# Mutational analysis of a nanobody against peptide deformylase

An isoleucine on a helix of peptide deformylase from Katanobacteria marked the site examined here, lying against hydrophobic side chains from the second complementarity-determining region (CDR2) of the starting nanobody. All structures and binding effects described below were predicted by computation, and none was measured experimentally.

Target sequence: MIRKILTGNNKILRTPSKEVVFPLSKEAKESLEDLLETVKTQKDPEGQGLAAPQIGKSLGIFVMQKDKVYREAINPKIIKKSKETNFFTLGKDKCILEGCLSVPDVYGELERPYKVEVTYFDKRGKEIKETLEGMASICFQHEFDHLEGVLFIDKVLEQGGKLFEIEGENWKEIIL

Starting nanobody: EVQLVESGGGLVQAGGSLRLSCVASGITLNSILLAWYRQPPGNERDWVATILKEFDVYADSVKGRFTVSRDNAKNTLYLQMNSLEPEDTATYYCWDYDYNIWGQGTLVTVSS

Residues were numbered sequentially along each chain, without an antibody scheme. Each mutation was made in the nanobody and judged against the parent sequence, the best design at that point.

## V57K

Introduced into this binder, V57K was a major setback for predicted binding. Val57 in CDR2 had rested against the target's helical Ile153, Asp154 and Leu157, whereas the mutant could not be placed reliably. A long, charged side chain probably suited this largely hydrophobic patch poorly.

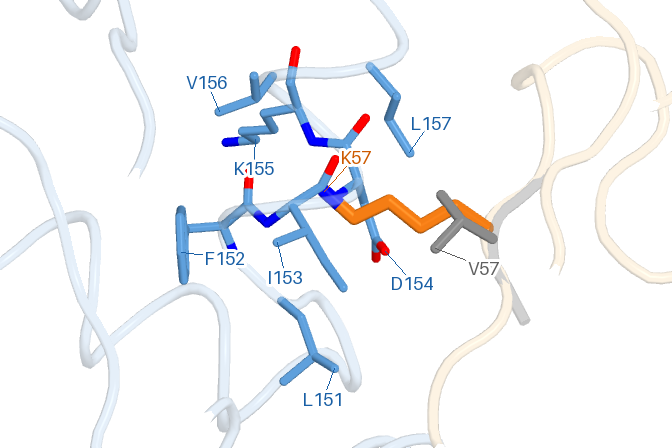
V57K is laid onto the parent's pose near target Ile153, Asp154 and Leu157, with the old side chain gray, the new one orange and target residues blue. Here and below, any dashes link polar atoms that lie close in one sampled model; some don't hold up in repeat predictions, and the text doesn't count them.

## D56G

Computationally, the binder carrying D56G bound far less favorably than the parent sequence. Asp56 in CDR2 had hydrogen-bonded to target Asn9 through its side chain, and to Asn9 and Arg14 through its backbone. Glycine yielded no dependable complex, perhaps because it removed the polar side chain and loosened the loop.

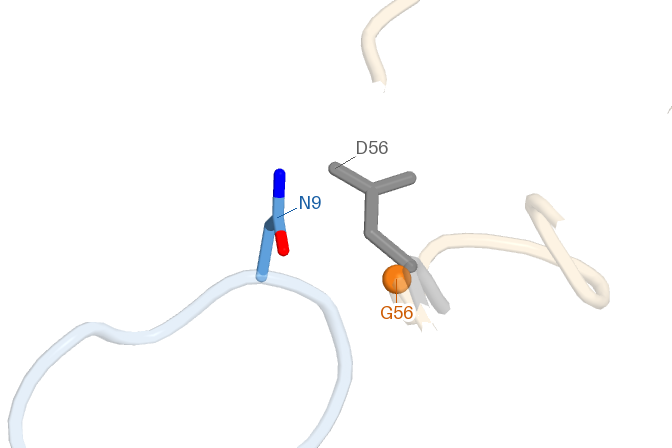
D56G is shown beside target Asn9.

## L52I

With L52I, predicted binding deteriorated sharply relative to the parent sequence. Leu52 in CDR2 had touched target Ile153, but the mutant's placement was uncertain. Since the two residues are isomers, the cause was probably shape, isoleucine branching closer to the backbone.

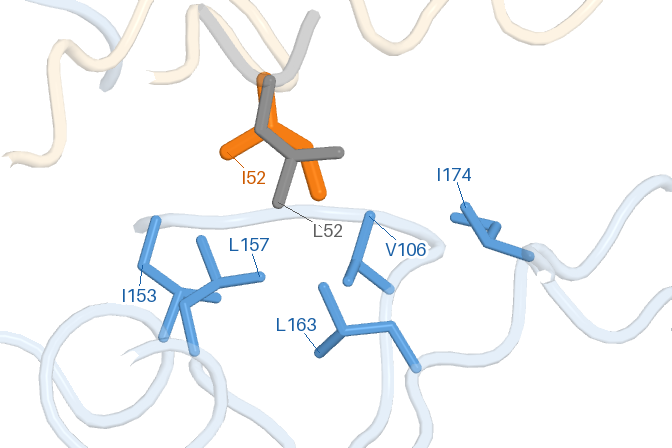
L52I is shown with target Val106, Ile153 and Leu163.

## D56I

Against the target, D56I made for a worse predicted binder. The backbone hydrogen bond to target Arg14 survived, but the contacts with Asn9 disappeared, consistent with the loss of a polar side chain. New packing of binder Lys53 on target Val106, and binder Tyr97 on target Lys172, apparently did not compensate.

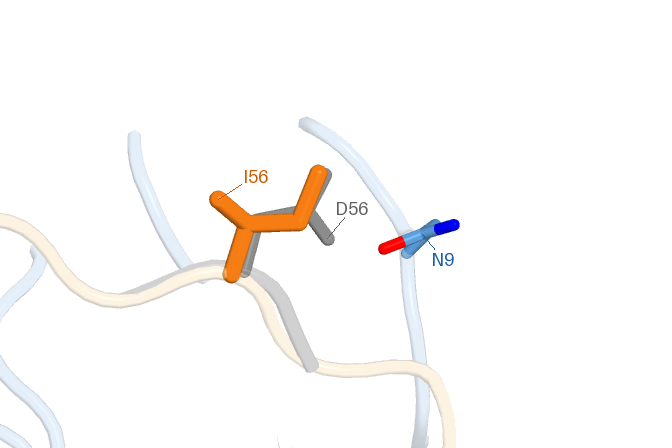
D56I is shown beside target Asn9.

## F55Y

Relative to the parent sequence, F55Y strengthened the modelled association with the target. The CDR2 ring kept its packing against target Thr7, Gly8, Val103, Leu151 and Ile153, while tyrosine added hydrogen bonds to the backbone of Gly8 and Ser102. Its hydroxyl probably satisfied polar groups bordering this pocket. The mutation was carried forward.

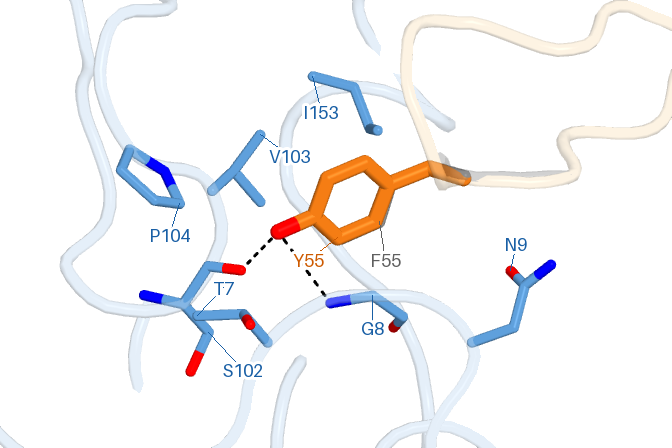
F55Y is shown with target Gly8, Ser102, Val103 and Ile153.

## L33M

Introduced into the new parent, L33M was a setback for predicted binding. Leu33 in CDR1 had contacted target Leu176, and methionine reached Ile174 as well. The contacts therefore did not explain the loss.

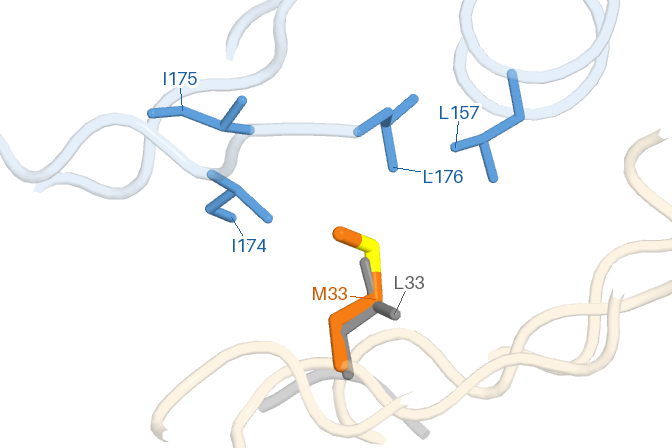
L33M is shown with target Ile174 and Leu176.

## L33G

Computationally, the L33G mutant bound much less favorably than the parent sequence. The side chain that had met target Leu176 was gone, and no reliable arrangement emerged. Together with L33M, this suggested a need for hydrophobic bulk of a particular shape.

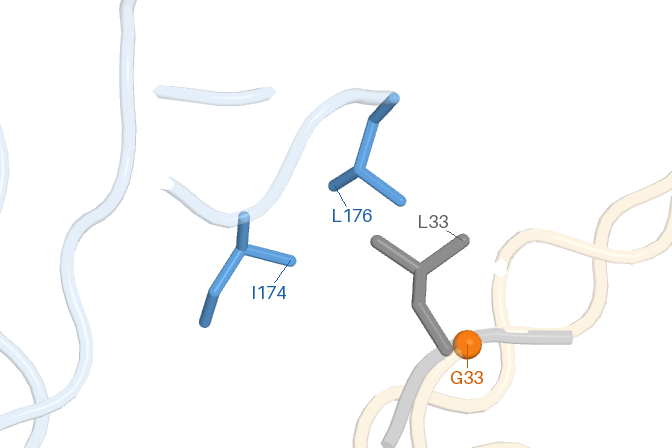
L33G is shown near target Ile174 and Leu176.

## Y99H

With Y99H, predicted binding improved relative to the parent sequence. Neither tyrosine nor histidine at this CDR3 position touched the target consistently, so direct contacts offered no explanation. His99 was retained alongside Tyr55.

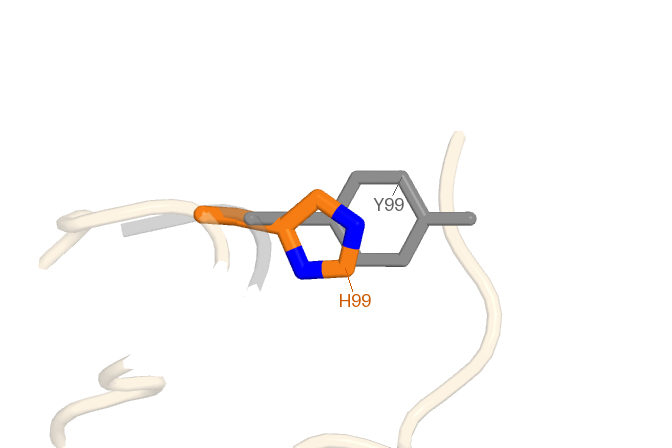
Y99H is shown with no target residue close enough to draw.

## W95M

Against the target, W95M made for a far worse predicted binder. Trp95 in CDR3 had lain against target Leu176, whereas methionine made no lasting contact, although binder Leu33 gained one with target Ile174. The broad, rigid indole probably spanned a gap that a slender side chain could not.

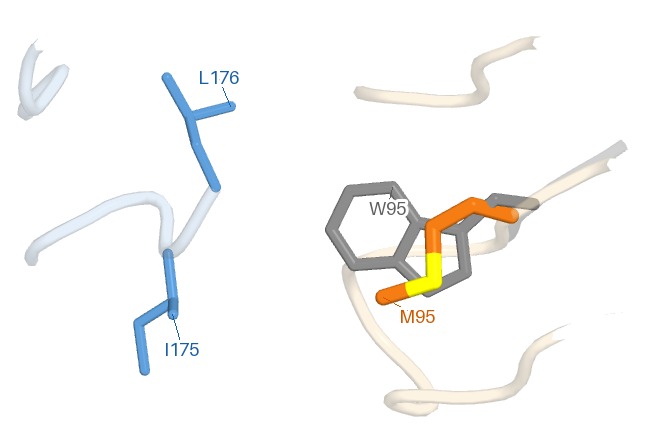
W95M is shown with target Ile175 and Leu176.

## Y55M

Relative to the parent sequence, Y55M greatly weakened the computed association. Methionine still touched target Gly8, Val103 and Ile153, but lost Thr7, Leu151 and the hydrogen bonds to Gly8 and Ser102, suggesting that both ring and hydroxyl mattered. Binder Lys53 also exchanged a salt bridge with target Glu165 for a hydrogen bond to the Pro104 backbone.

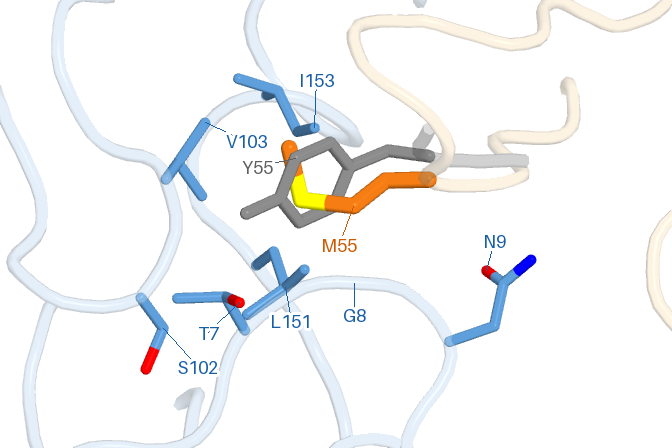
Y55M is shown with target Gly8, Ser102, Val103 and Ile153.

## D56N

Introduced into this binder, D56N was a neutral change for predicted binding. Asparagine reproduced the contacts of aspartate with target Asn9 and Arg14. Given the glycine and isoleucine results, a compact polar group seemed more important than negative charge. The parent kept Asp56.

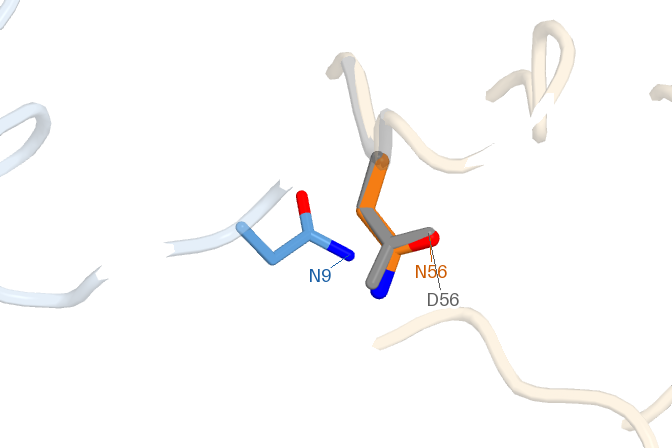
D56N is shown beside target Asn9.

## Y97L

Computationally, the binder carrying Y97L bound far less favorably than the parent sequence. Tyr97 in CDR3 had touched target Ile174 and hydrogen-bonded to the backbone of Glu173 and Ile175. Leucine preserved only the hydrophobic contact, probably leaving those backbone groups without a partner.

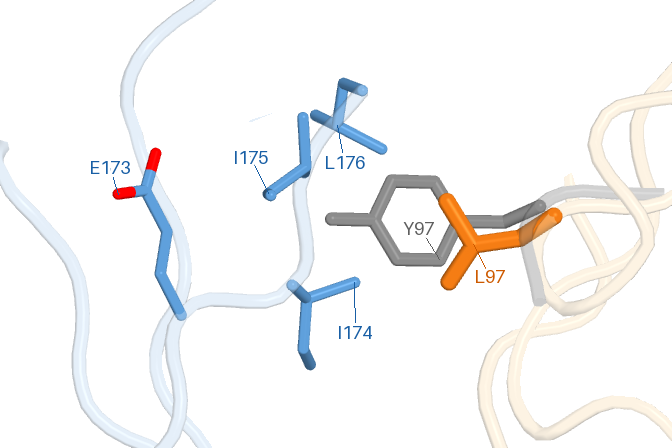
Y97L is shown with target Glu173, Ile174 and Ile175.

## Y55I

With Y55I, predicted binding deteriorated markedly. Isoleucine kept most of the packing, but lost target Thr7 and the hydrogen bonds to Gly8 and Ser102, which an aliphatic side chain cannot form. Binder Ile32 lost target Ile174, and binder Lys53 shifted from target Glu165 to Pro104, Asp105 and Val106.

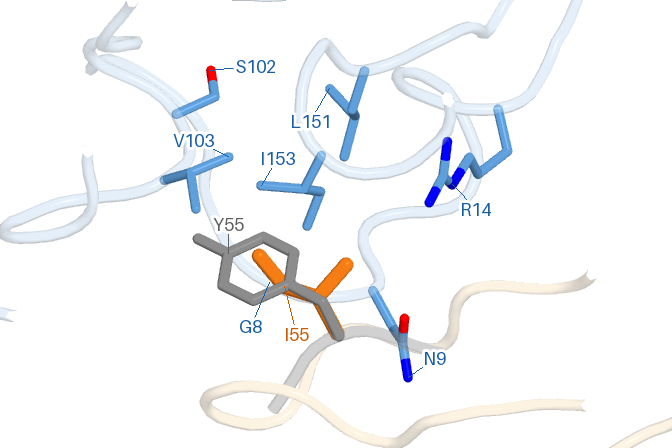
Y55I is shown with target Gly8, Ser102, Leu151 and Ile153.

## Y55L

Against the target, Y55L made for a much worse predicted binder. Leucine contacted target Gly8, Val103, Leu151 and Ile153 without the hydrogen bonds of tyrosine, and binder Asp56 lost its backbone bond to target Arg14. As with methionine and isoleucine, hydrophobicity alone appeared insufficient.

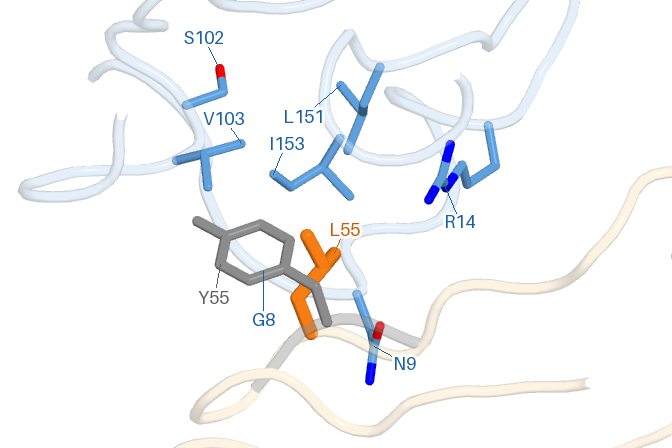
Y55L is shown with target Gly8, Arg14, Val103 and Ile153.

## Y97S

Relative to the parent sequence, Y97S strengthened the predicted association. Serine gave up target Glu173 and Ile174 but, unlike leucine, kept the hydrogen bond to the Ile175 backbone, to which binder Trp95 now also bonded. Binder Leu33 moved from target Leu176 to Ile174, and binder Lys53 from target Glu165 to Pro104. A small hydroxyl-bearing residue may have let CDR3 settle better against the target's C-terminal segment. Ser97 was carried forward.

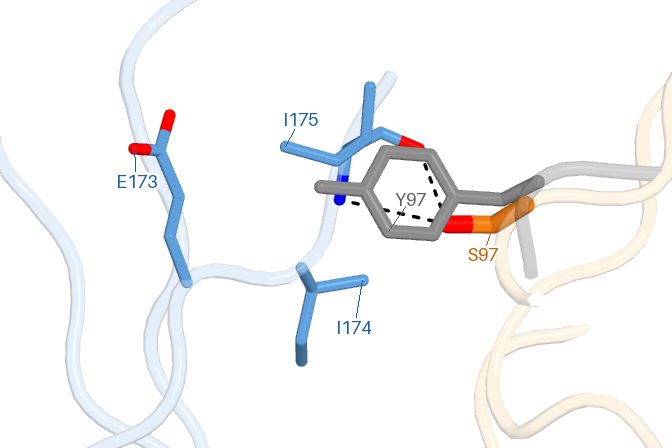
Y97S is shown with target Glu173, Ile174 and Ile175.

## L52W

Introduced into this binder, L52W was a severe setback for predicted binding. Leucine had fitted against target Ile153, whereas tryptophan gave no trustworthy complex. Read with L52I, this suggested a space intolerant of either extra bulk or altered branching.

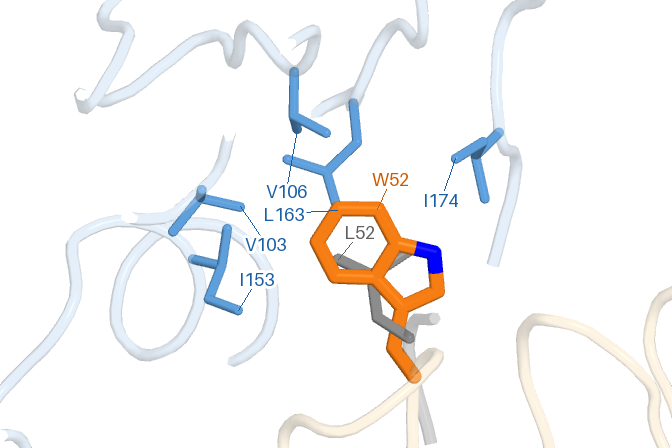
L52W is shown with target Val103, Val106 and Ile153.

## F55Y/Y97S/Y99H

The best design carried F55Y/Y97S/Y99H. Its interface was modelled with confidence, and it was predicted to bind far better than the starting nanobody.

Final sequence: EVQLVESGGGLVQAGGSLRLSCVASGITLNSILLAWYRQPPGNERDWVATILKEYDVYADSVKGRFTVSRDNAKNTLYLQMNSLEPEDTATYYCWDSDHNIWGQGTLVTVSS

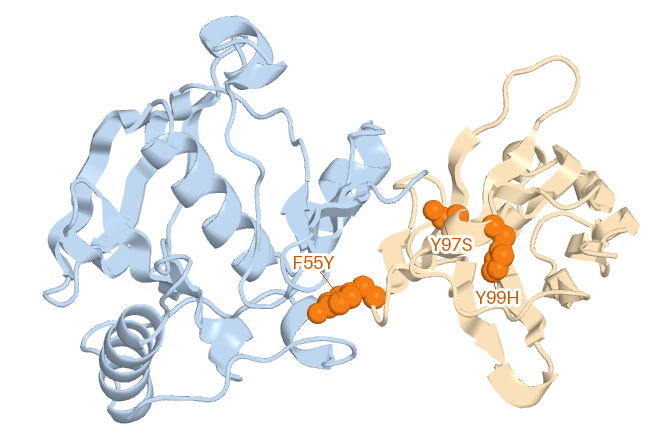
The final complex is shown with the target pale blue, the binder pale orange and the side chains changed by F55Y/Y97S/Y99H as orange spheres.

## What the predictions favored

In CDR2, the predictions favored tyrosine at position 55, with its ring against target Val103, Leu151 and Ile153 and its hydroxyl reaching the backbone of Gly8 and Ser102. Binder Leu52 and Val57 supplied hydrophobic packing around target Ile153. Position 56 accepted aspartate or asparagine, although only its backbone bond to target Arg14 persisted in the final model.

Along the target's C-terminal Ile174, Ile175 and Leu176, the favored binder had leucine at 33, tryptophan at 95 and a small hydrogen-bonding residue, serine, at 97. Histidine was preferred to tyrosine at 99, for reasons that remained unclear.

The predictions argued against aliphatic residues at 55, 56 or 97, glycine at 33 or 56, methionine at 33 or 95, lysine at 57, and a bulkier or differently branched side chain at 52.